The antibody Fv described here covered a surface with two kinds of chemistry: an exposed hydrophobic patch at the N-terminus and, beside it, helices and loops rich in arginine and lysine. That surface belongs to the target, the ferrous iron transporter FeoA-like domain-containing protein from Erysipelotrichaceae.

Target sequence: MPLIFVKPLENCVITKIRGQDKDLKHLRSLGLIERTPVRVLQSCRRNMIIEIRSSRLALDSRLAKRIEVELTD

Starting Fv: VH: EVQLVQSGAEVKKPGSSVKVSCKASGYTFTDTYIHWVRQAPGQGLEWIGEIDTSNGETNYNQKFKDRATLTVDKSTSTAYMELSSLRSEDTAVYYCARVDDDDDYLFGLDIWGQGTLVTVSS VL: DIQMTQSPSSVSASVGDRVTITCKASQGIRIALAWYQQKPGKSPKLLIYAGNNLASGVPSRFSDSGSGTDFTLTISSLQPEDFATYFCQQFWSSTRTFGGGTKVEIK

Structure prediction before any mutation:
């Protein structure tokens, strides 16, 4: 499922990241890659805050559309 | 102005292959995904797969994984769908369609090609 | 794969009627659903996606409700141009699936 549909305080794992967008390439270098656990902290219409490893990242909804996940809760 | 124009109708024999083209115009081709969907006569819609036009990465419906091949040519802004080992049940209208990433929640197929009738007859 | 079940398979209605079409997913898909209109001999046209988001140029008489497994497309006042077949599609799974369609016929 697209990450954009994950609710706040839910846990998931990345299964696929689509495209080669410059911002996604940067996020991949920070560990936003397949099999990585992600926790959604906040979700708004245009963005979300996620926790990945020990870091918090702001993620535009456009980028969240390209990240596929499976829920782990 | 934004449009997808598909190649013309084809008549094929069982066991052969078909390759349908889908030429994009009026937008930046590499900013989208192209999906392929078919519709047998009098029936519903069946999703074949999608291709990321920026890097050629594909995702297939498991039903078609062994017979369908999706490709793109960035220089001509054209997507292709090839279906091999054709059978009579593959007779359908084949559509290409795009997903535009500019809208936050747009996962729908907002622009469709006109369709390509592929008839498989013995 | 996620099965999408539409009902009814067809409906006959008069201009001005309220028409409802249902779509049921075989598992929870939250709001990961789109609706399409297809007129005879034409390509499908996107109507609604991801909850009540109307595609560009779609009249406000079209609306969507539901979440999870049960979804309803509503045409609040049927117009002659609304004669068509309507399809739902889920995009929760990487493998997209469509409903079987609902044909709306004008009396």
């Amino acid at each position: 499922m697209p990450l954009i549909f994950v609710k706040p305080l839910e846990n998931c794992v990345i299964t696929k990241i689509r495209g080669q967008d410059k911002d996604l390439k940067h996020l991949r270098s920070l560990g936003l890659i397949e099999r990585t656990p992600v926790r959604v902290l906040q979700s708004c219409r245009r963005n979300m805050i996620i926790e990945i490893r020990s870091s918090r990242l702001a993620l535009d909804s456009r980028l969240a559309k390209r990240i596929e996940v499976e829920l782990t809760d | 102005e934004v449009q997808l124009v598909q190649s013309g109708a084809e008549v094929k024999k069982p066991g052969s292959s078909v390759k349908v083209s889908c030429k994009a115009s009026g937008y930046t081709f590499t900013d989208t995904y192209i999906h392929w969907v078919r519709q047998a006569p009098g029936q519903g819609l069946e999703w074949i797969g999608e291709i990321d036009t920026s890097n050629g990465e594909t995702n297939y419906n498991q039903k078609f994984k062994d017979r369908a091949t999706l490709t793109v040519d960035k220089s001509t802004s054209t997507a292709y769908m090839e279906l091999s080992s054709l059978r009579s049940e593959d007779t359908a209208v084949y559509y290409c369609a795009r997903v535009d990433d500019d809208d936050d929640y747009l996962f729908g197929l907002d622009i469709w090609g006109q369709g390509t009738l592929v008839t498989v007859s013995s | 794969d996620i099965q999408m079940t539409q009902s009814p398979s067809s409906v006959s209605a008069s201009v001005g009627d309220r028409v409802t079409i249902t779509c049921k997913a075989s598992q929870g898909i939250r709001i990961a659903l789109a609706w399409y209109q297809q007129k005879p001999g034409k390509s499908p046209k996107l109507l609604i996606y991801a909850g009540n988001n109307l595609a560009s140029g779609v009249p406000s008489r079209f609306s969507d409700s539901g979440s999870g497994t049960d979804f309803t497309l509503t045409i609040s006042s049927l117009q002659p141009e609304d004669f068509a077949t309507y399809f739902c599609q889920q995009f929760w799974s990487s493998t997209r699936t469509f409903g079987g369609g609902t044909k709306v016929e004008i009396k």

Every structure and every verdict on binding below came from computational prediction, and none was checked by experiment. Numbering runs sequentially along each chain and follows no antibody scheme. Binder residues are marked VH or VL.

At the start, VL Ile31, VL Ala32, VL Phe91 and VH Phe107 gathered around target Phe5, while VH Glu50, VH Asp101 and VH Asp104 paired with target Arg18, Arg66 and Arg46, respectively. Each step was made on the best design so far, called the reference, and judged against it.

The first step was VH Asn55→Leu in CDR-H2, where the asparagine only grazed target Gly19. The change was predicted to be neutral and was not kept. Leucine lay against target Gly19 and Gln20, but this polar loop probably offered it little hydrophobic surface to bury.

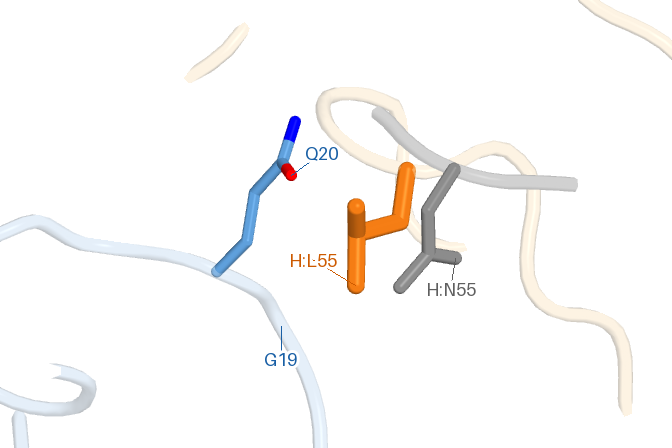
VH Asn55→Leu beside target Gly19 and Gln20, with the old side chain in gray, the new one in orange and target residues in blue. Here and below, any dashes link polar atoms that lie close in one sampled model; only those that persist from model to model count as bonds in the text.

VL Arg30→Gln altered a CDR-L1 residue that formed a salt bridge with target Glu10, hydrogen-bonded to the backbone of target Phe5 and rested against target Lys7 despite their shared charge. The variant underperformed in silico and was dropped. It could not be placed reliably on the target. Glutamine can donate hydrogen bonds, so the missing charge or shorter reach was the likelier cause.

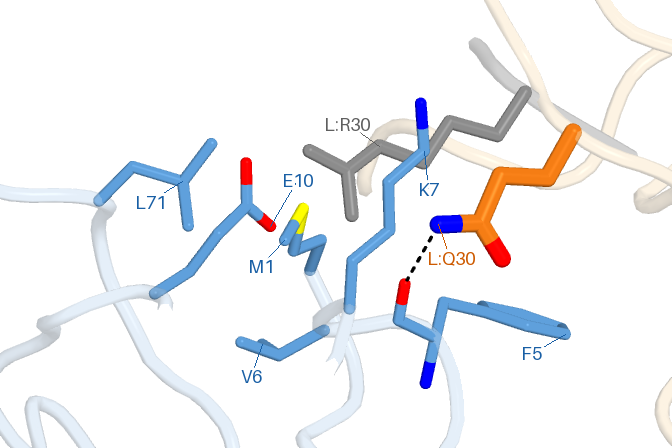
VL Arg30→Gln with target Phe5, Lys7 and Glu10 among the surrounding residues.

VL Arg30→Trp put a large aromatic ring in place of the same links to target Phe5, Lys7 and Glu10. The modelled interaction got weaker, and arginine stayed. No trustworthy binding geometry emerged, but the result suggested that bulk could not stand in for a guanidinium group.

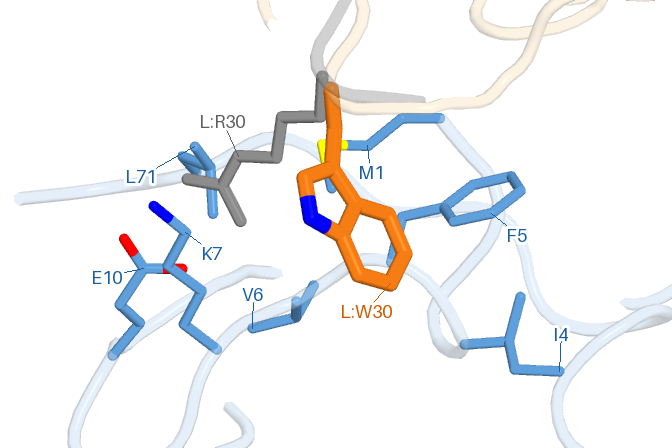
VL Arg30→Trp, laid onto the reference pose, near target Phe5, Lys7 and Glu10.

In CDR-H3, VH Asp104→Trp replaced the salt-bridge partner of target Arg46. This performed about as well as the reference, which was retained. Tryptophan contacted target Ile4, Arg45 and Ser61, so new packing may have roughly repaid the lost charge pair.

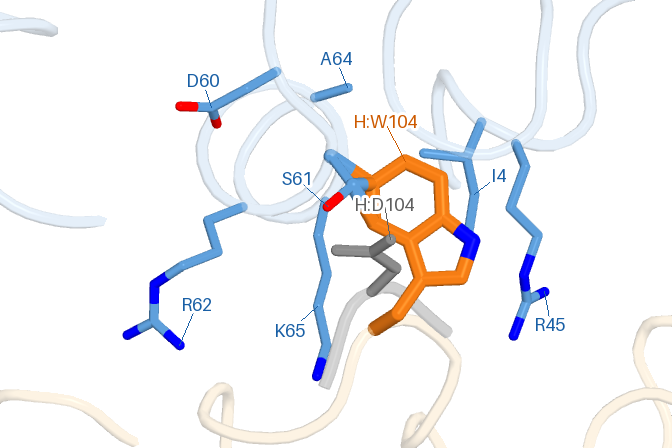
VH Asp104→Trp near target Ile4, Arg45 and Ser61.

Next came VL Trp92→Thr in CDR-L3. The tryptophan lay against target Met1, and their backbones shared a hydrogen bond. The change was expected to reduce affinity and was set aside. The variant's placement was uncertain, though a small, branched side chain would plausibly cover much less of the methionine than a broad ring.

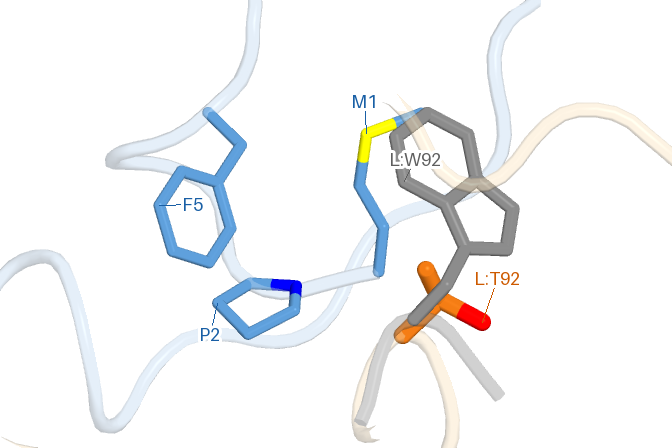
VL Trp92→Thr beside target Met1, Pro2 and Phe5.

VH Phe107→Leu changed the CDR-H3 residue nestled among target Pro2, Phe5 and Lys65. The modelled interaction was essentially unchanged, and phenylalanine remained. Leucine reached the same target residues, which suggested that hydrophobic character mattered more here than aromaticity.

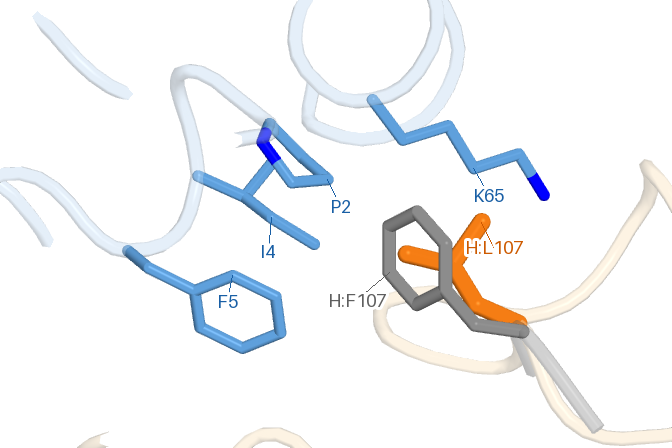
VH Phe107→Leu among target Pro2, Ile4, Phe5 and Lys65.

VH Phe107→Asp then brought a negative charge to that spot between target Pro2, Phe5 and Lys65. It was predicted to be deleterious and was discarded. There was no dependable model of the complex, but stripping water from a carboxylate in a largely nonpolar site probably cost more than the nearby lysine could return.

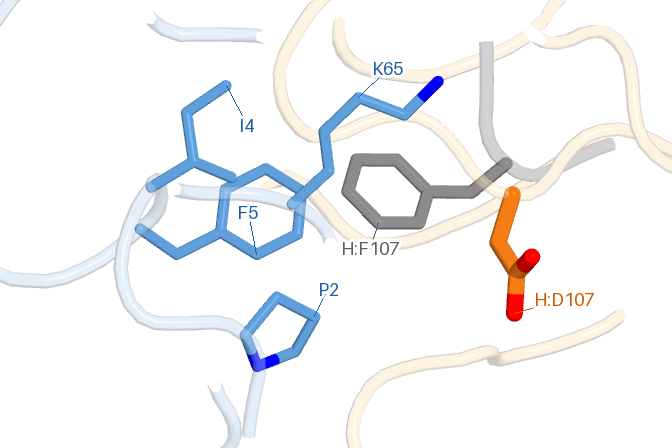
VH Phe107→Asp, superposed on the reference pose, with target Pro2, Ile4, Phe5 and Lys65.

VL Ser94→Asn concerned a CDR-L3 position with no consistent target contact. The prediction was neutral, so the reference stood. Asparagine just brushed target Glu68, and VL Trp92 picked up contact with target Leu71, additions that were apparently too peripheral to matter.

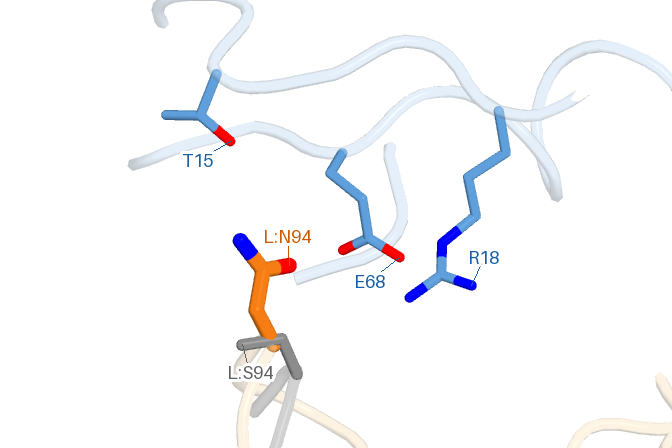
VL Ser94→Asn near target Thr15, Arg18 and Glu68.

VH Asp104→Pro revisited the aspartate paired with target Arg46. This variant outperformed the reference in silico and took its place. Proline sat against target Ser61 and Arg62. Since tryptophan had also added packing here without benefit, the gain may have come from proline's ring holding CDR-H3 in a shape that suited the target helix.

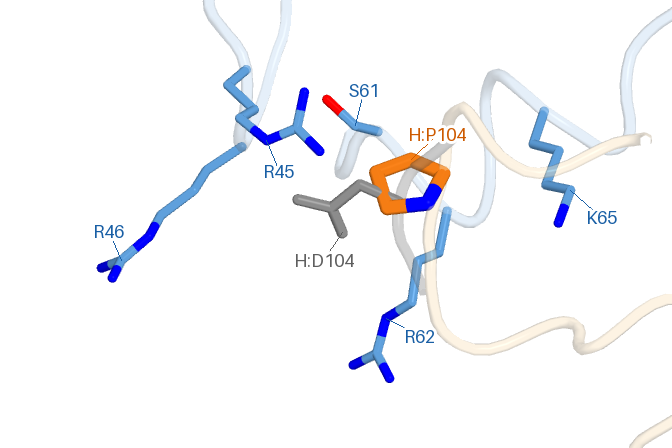
VH Asp104→Pro near target Arg46, Ser61 and Arg62.

VH Pro104→Thr exchanged that ring, with its contacts to target Ser61 and Arg62, for a polar residue of similar size. The modelled interaction got much weaker, and proline was retained. The variant had no well-defined position on the target. Threonine leaves the backbone freer, so this too was consistent with a role for loop shape.

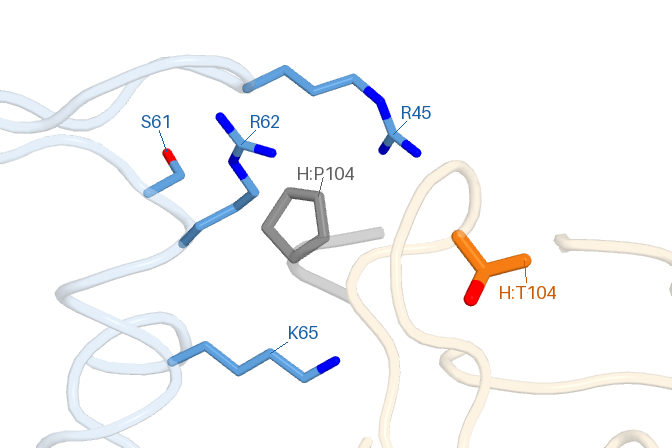
VH Pro104→Thr, laid onto the reference pose, with target Arg45, Ser61, Arg62 and Lys65.

The following step combined VH Thr30→Asp/Asp101→Trp/Tyr105→Gly. In the reference, the threonine's backbone hydrogen-bonded to target Gln20, the aspartate formed salt bridges with target Lys65 and Arg66, and the tyrosine touched target Ile4, Phe5 and Arg45. Together the changes were expected to reduce affinity, and none was kept. VH Asp30 and VH Gly105 made no lasting contact, while VH Trp101 lay against target Arg18, Lys65 and Arg66. VH Asp31 gained a salt bridge to target Arg66 but also came near the like-charged target Asp21. Lost charge pairing, lost aromatic packing or a looser loop could each have contributed.

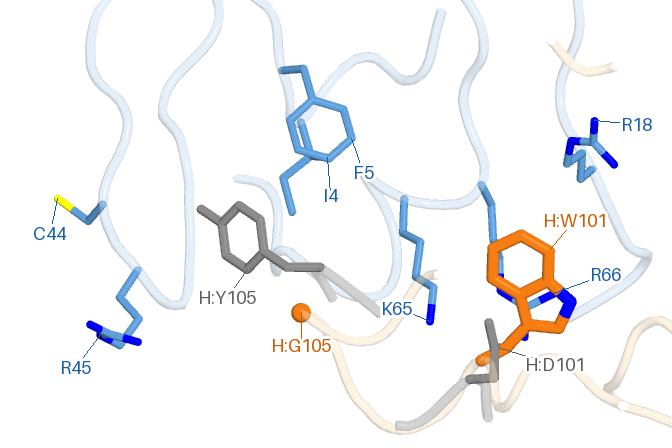
VH Asp101→Trp/Tyr105→Gly with target Ile4, Phe5, Arg18, Arg45, Lys65 and Arg66.

VH Thr30→Gln, made alone, altered the CDR-H1 residue whose backbone bonded to target Gln20. No appreciable shift in affinity was predicted, and threonine stayed. Glutamine preserved the bond, as might be expected of a contact made through the main chain.

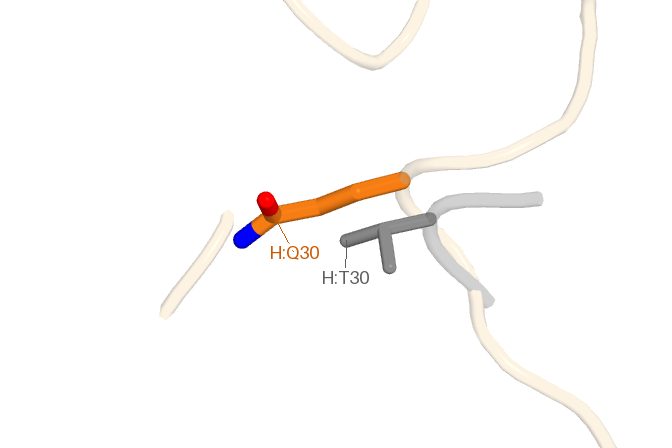
VH Thr30→Gln, with no target residue close enough to be drawn.

VL Arg30→Ser shortened the side chain that reached target Phe5, Lys7 and Glu10. It underperformed in silico and was not adopted. Serine made no stable contact, and a new backbone hydrogen bond from VH Asp102 to target Arg62 evidently did not compensate. As with glutamine and tryptophan, the loss of a long, positively charged side chain was the probable cause.

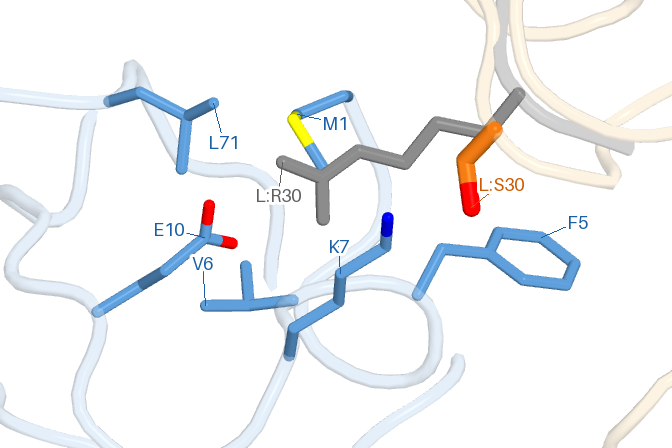
VL Arg30→Ser shown with target Phe5, Lys7 and Glu10.

VH Phe107→Glu placed a longer acid where the ring now contacted target Pro2, Ile4, Phe5 and Lys65. The change was predicted to be deleterious, leaving the reference as it was. Glutamate kept only a glancing contact with target Lys65. With leucine tolerated and both acids penalized, the site appeared to need a nonpolar occupant.

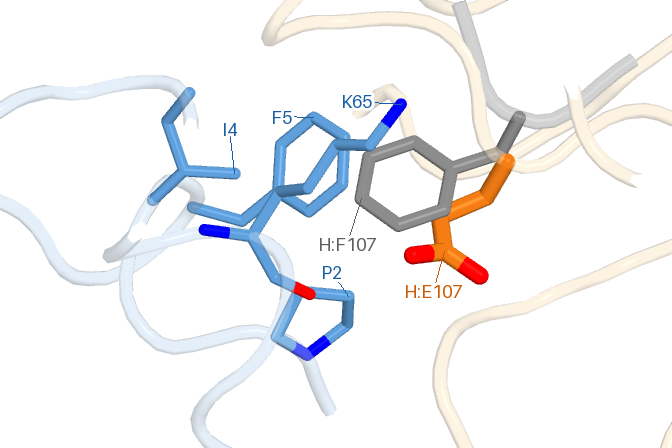
VH Phe107→Glu with target Pro2, Ile4, Phe5 and Lys65.

VH Leu109→Phe enlarged a CDR-H3 residue that had no persistent contact with the target. The modelled interaction got stronger, and the change was carried forward. Phenylalanine did not engage the target either, although VL Asn53 regained a hydrogen bond to target Arg45. The contacts did not clearly explain the gain; better packing within the Fv was one possibility.

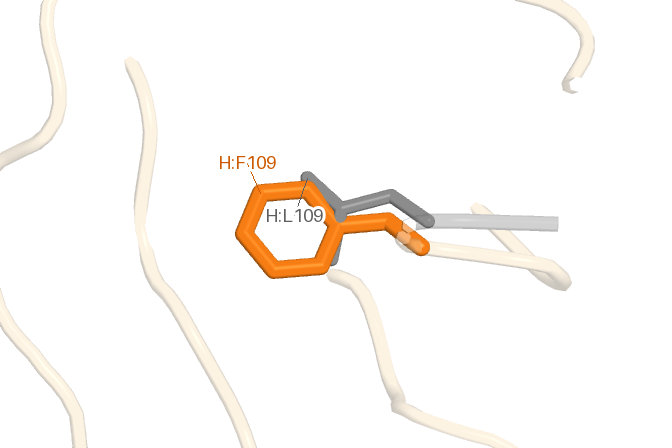
VH Leu109→Phe, with no target residue near enough to appear.

In CDR-H2, VH Asp52→Thr replaced an aspartate that by then only skimmed target Gly19. Predicted to be beneficial, it entered the reference. Threonine settled against target Gln20, the backbones of VH Thr30 and VH Thr32 gained hydrogen bonds to that glutamine, and VH Tyr33 shifted from target Arg18 to Gly19. The salt bridge between VH Glu50 and target Arg18 was lost. A small, uncharged residue may have let the target loop seat more closely, outweighing that loss.

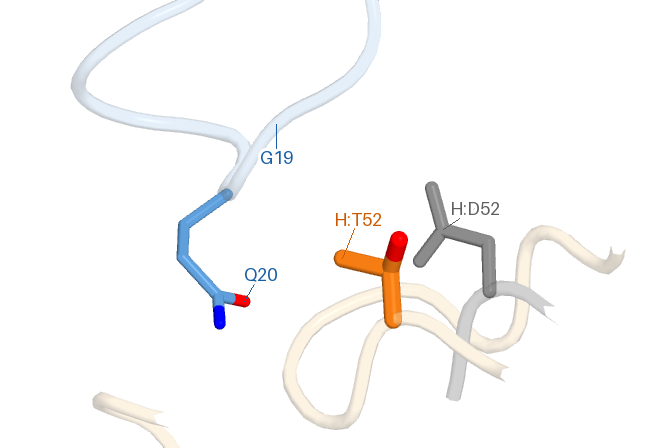
VH Asp52→Thr beside target Gly19 and Gln20.

VH Asp102→Glu/VL Ala50→Thr/VL Trp92→Tyr spanned both chains. Beforehand, the aspartate's backbone bonded to target Arg46, the alanine had no regular contact, and the tryptophan covered target Met1. The combination was expected to enhance affinity and became the reference. VH Glu102 only grazed target Arg62, VL Thr50 joined the group around target Phe5, and VL Tyr92 still covered target Met1. VL Arg30 also reached that methionine and lost its close charge opposition with target Lys7, while VH Tyr105 left target Phe5. A better fit around the N-terminal patch was a plausible reason, but no single change could be credited.

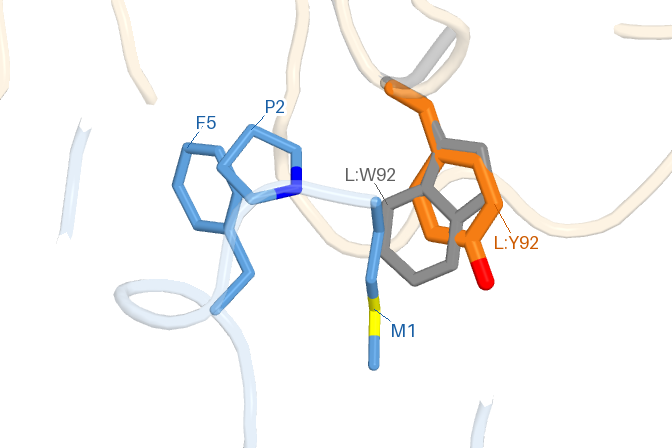
VL Trp92→Tyr beside target Met1, Pro2 and Phe5.

VH Thr52→Ser/VH Asp100→Pro/VL Thr50→Ala changed residues that, respectively, leaned on target Gln20, made a backbone hydrogen bond to target Lys65 and touched target Phe5. This variant underperformed by a wide margin in silico and was rejected. VH Pro100 and VL Ala50 preserved their positions' contacts, but VH Ser52 disengaged. VH Thr32 and VH Tyr33 also let go of target Gln20, and the earlier contacts with target Arg18 returned. Loss of the grip on that glutamine may have been responsible, although strain from the proline or thinner packing by the alanine could not be excluded.

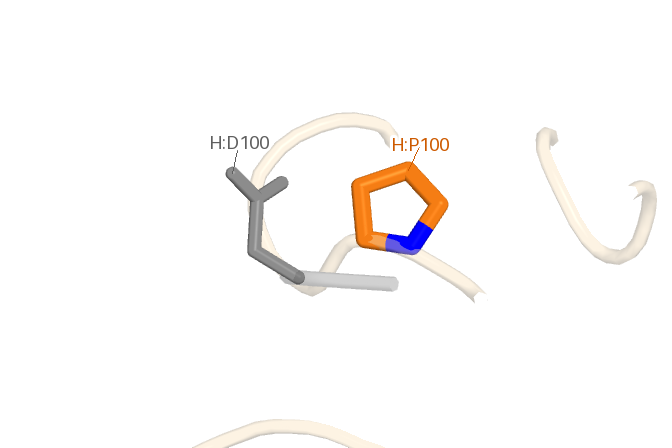
VH Asp100→Pro, with no target residue within drawing range.

The best design overall therefore carried VH Asp52→Thr/Asp102→Glu/Asp104→Pro/Leu109→Phe and VL Ala50→Thr/Trp92→Tyr. It far outperformed the starting Fv in silico, and its interface was predicted with confidence.

Final Fv: VH: EVQLVQSGAEVKKPGSSVKVSCKASGYTFTDTYIHWVRQAPGQGLEWIGEITTSNGETNYNQKFKDRATLTVDKSTSTAYMELSSLRSEDTAVYYCARVDDEDPYLFGFDIWGQGTLVTVSS VL: DIQMTQSPSSVSASVGDRVTITCKASQGIRIALAWYQQKPGKSPKLLIYTGNNLASGVPSRFSDSGSGTDFTLTISSLQPEDFATYFCQQFYSSTRTFGGGTKVEIK

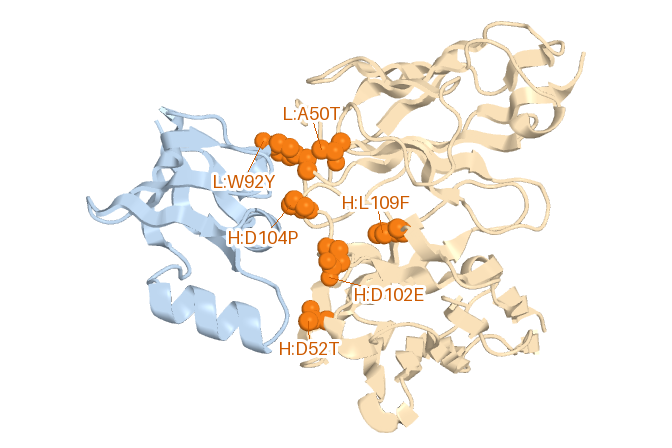
The whole final complex, with the target in pale blue, the binder in pale orange and the side chains that differ from the start as orange spheres.

At the target's N-terminus, the predictions favored a largely nonpolar enclosure for Phe5, formed by VL Ile31, VL Ala32, VL Thr50, VL Phe91 and a hydrophobic residue at VH 107, either phenylalanine or leucine. Beside it they favored an aromatic ring at VL 92 over target Met1, and arginine at VL 30 to reach target Glu10 and the Phe5 backbone. On the basic face, the preferred CDR-H3 had proline at VH 104 against target Ser61 and Arg62, and phenylalanine at VH 109 away from the interface. It also kept VH Asp101 paired with target Lys65 and Arg66, and VH Tyr105 on target Ile4 and Arg45, though neither was tested alone. Against target Gln20, threonine was preferred to aspartate at VH 52.

The predictions argued against acids at VH 107, threonine at VH 104 or VL 92, and uncharged replacements for VL Arg30. VH Pro100, VH Ser52, VH Trp101 and VH Gly105 remained suspect, having appeared only in losing combinations. Basic as this surface is, it did not reward every acidic partner: at VH 52 and VH 104, giving up an aspartate for a compact, well-fitting residue strengthened the modelled interaction.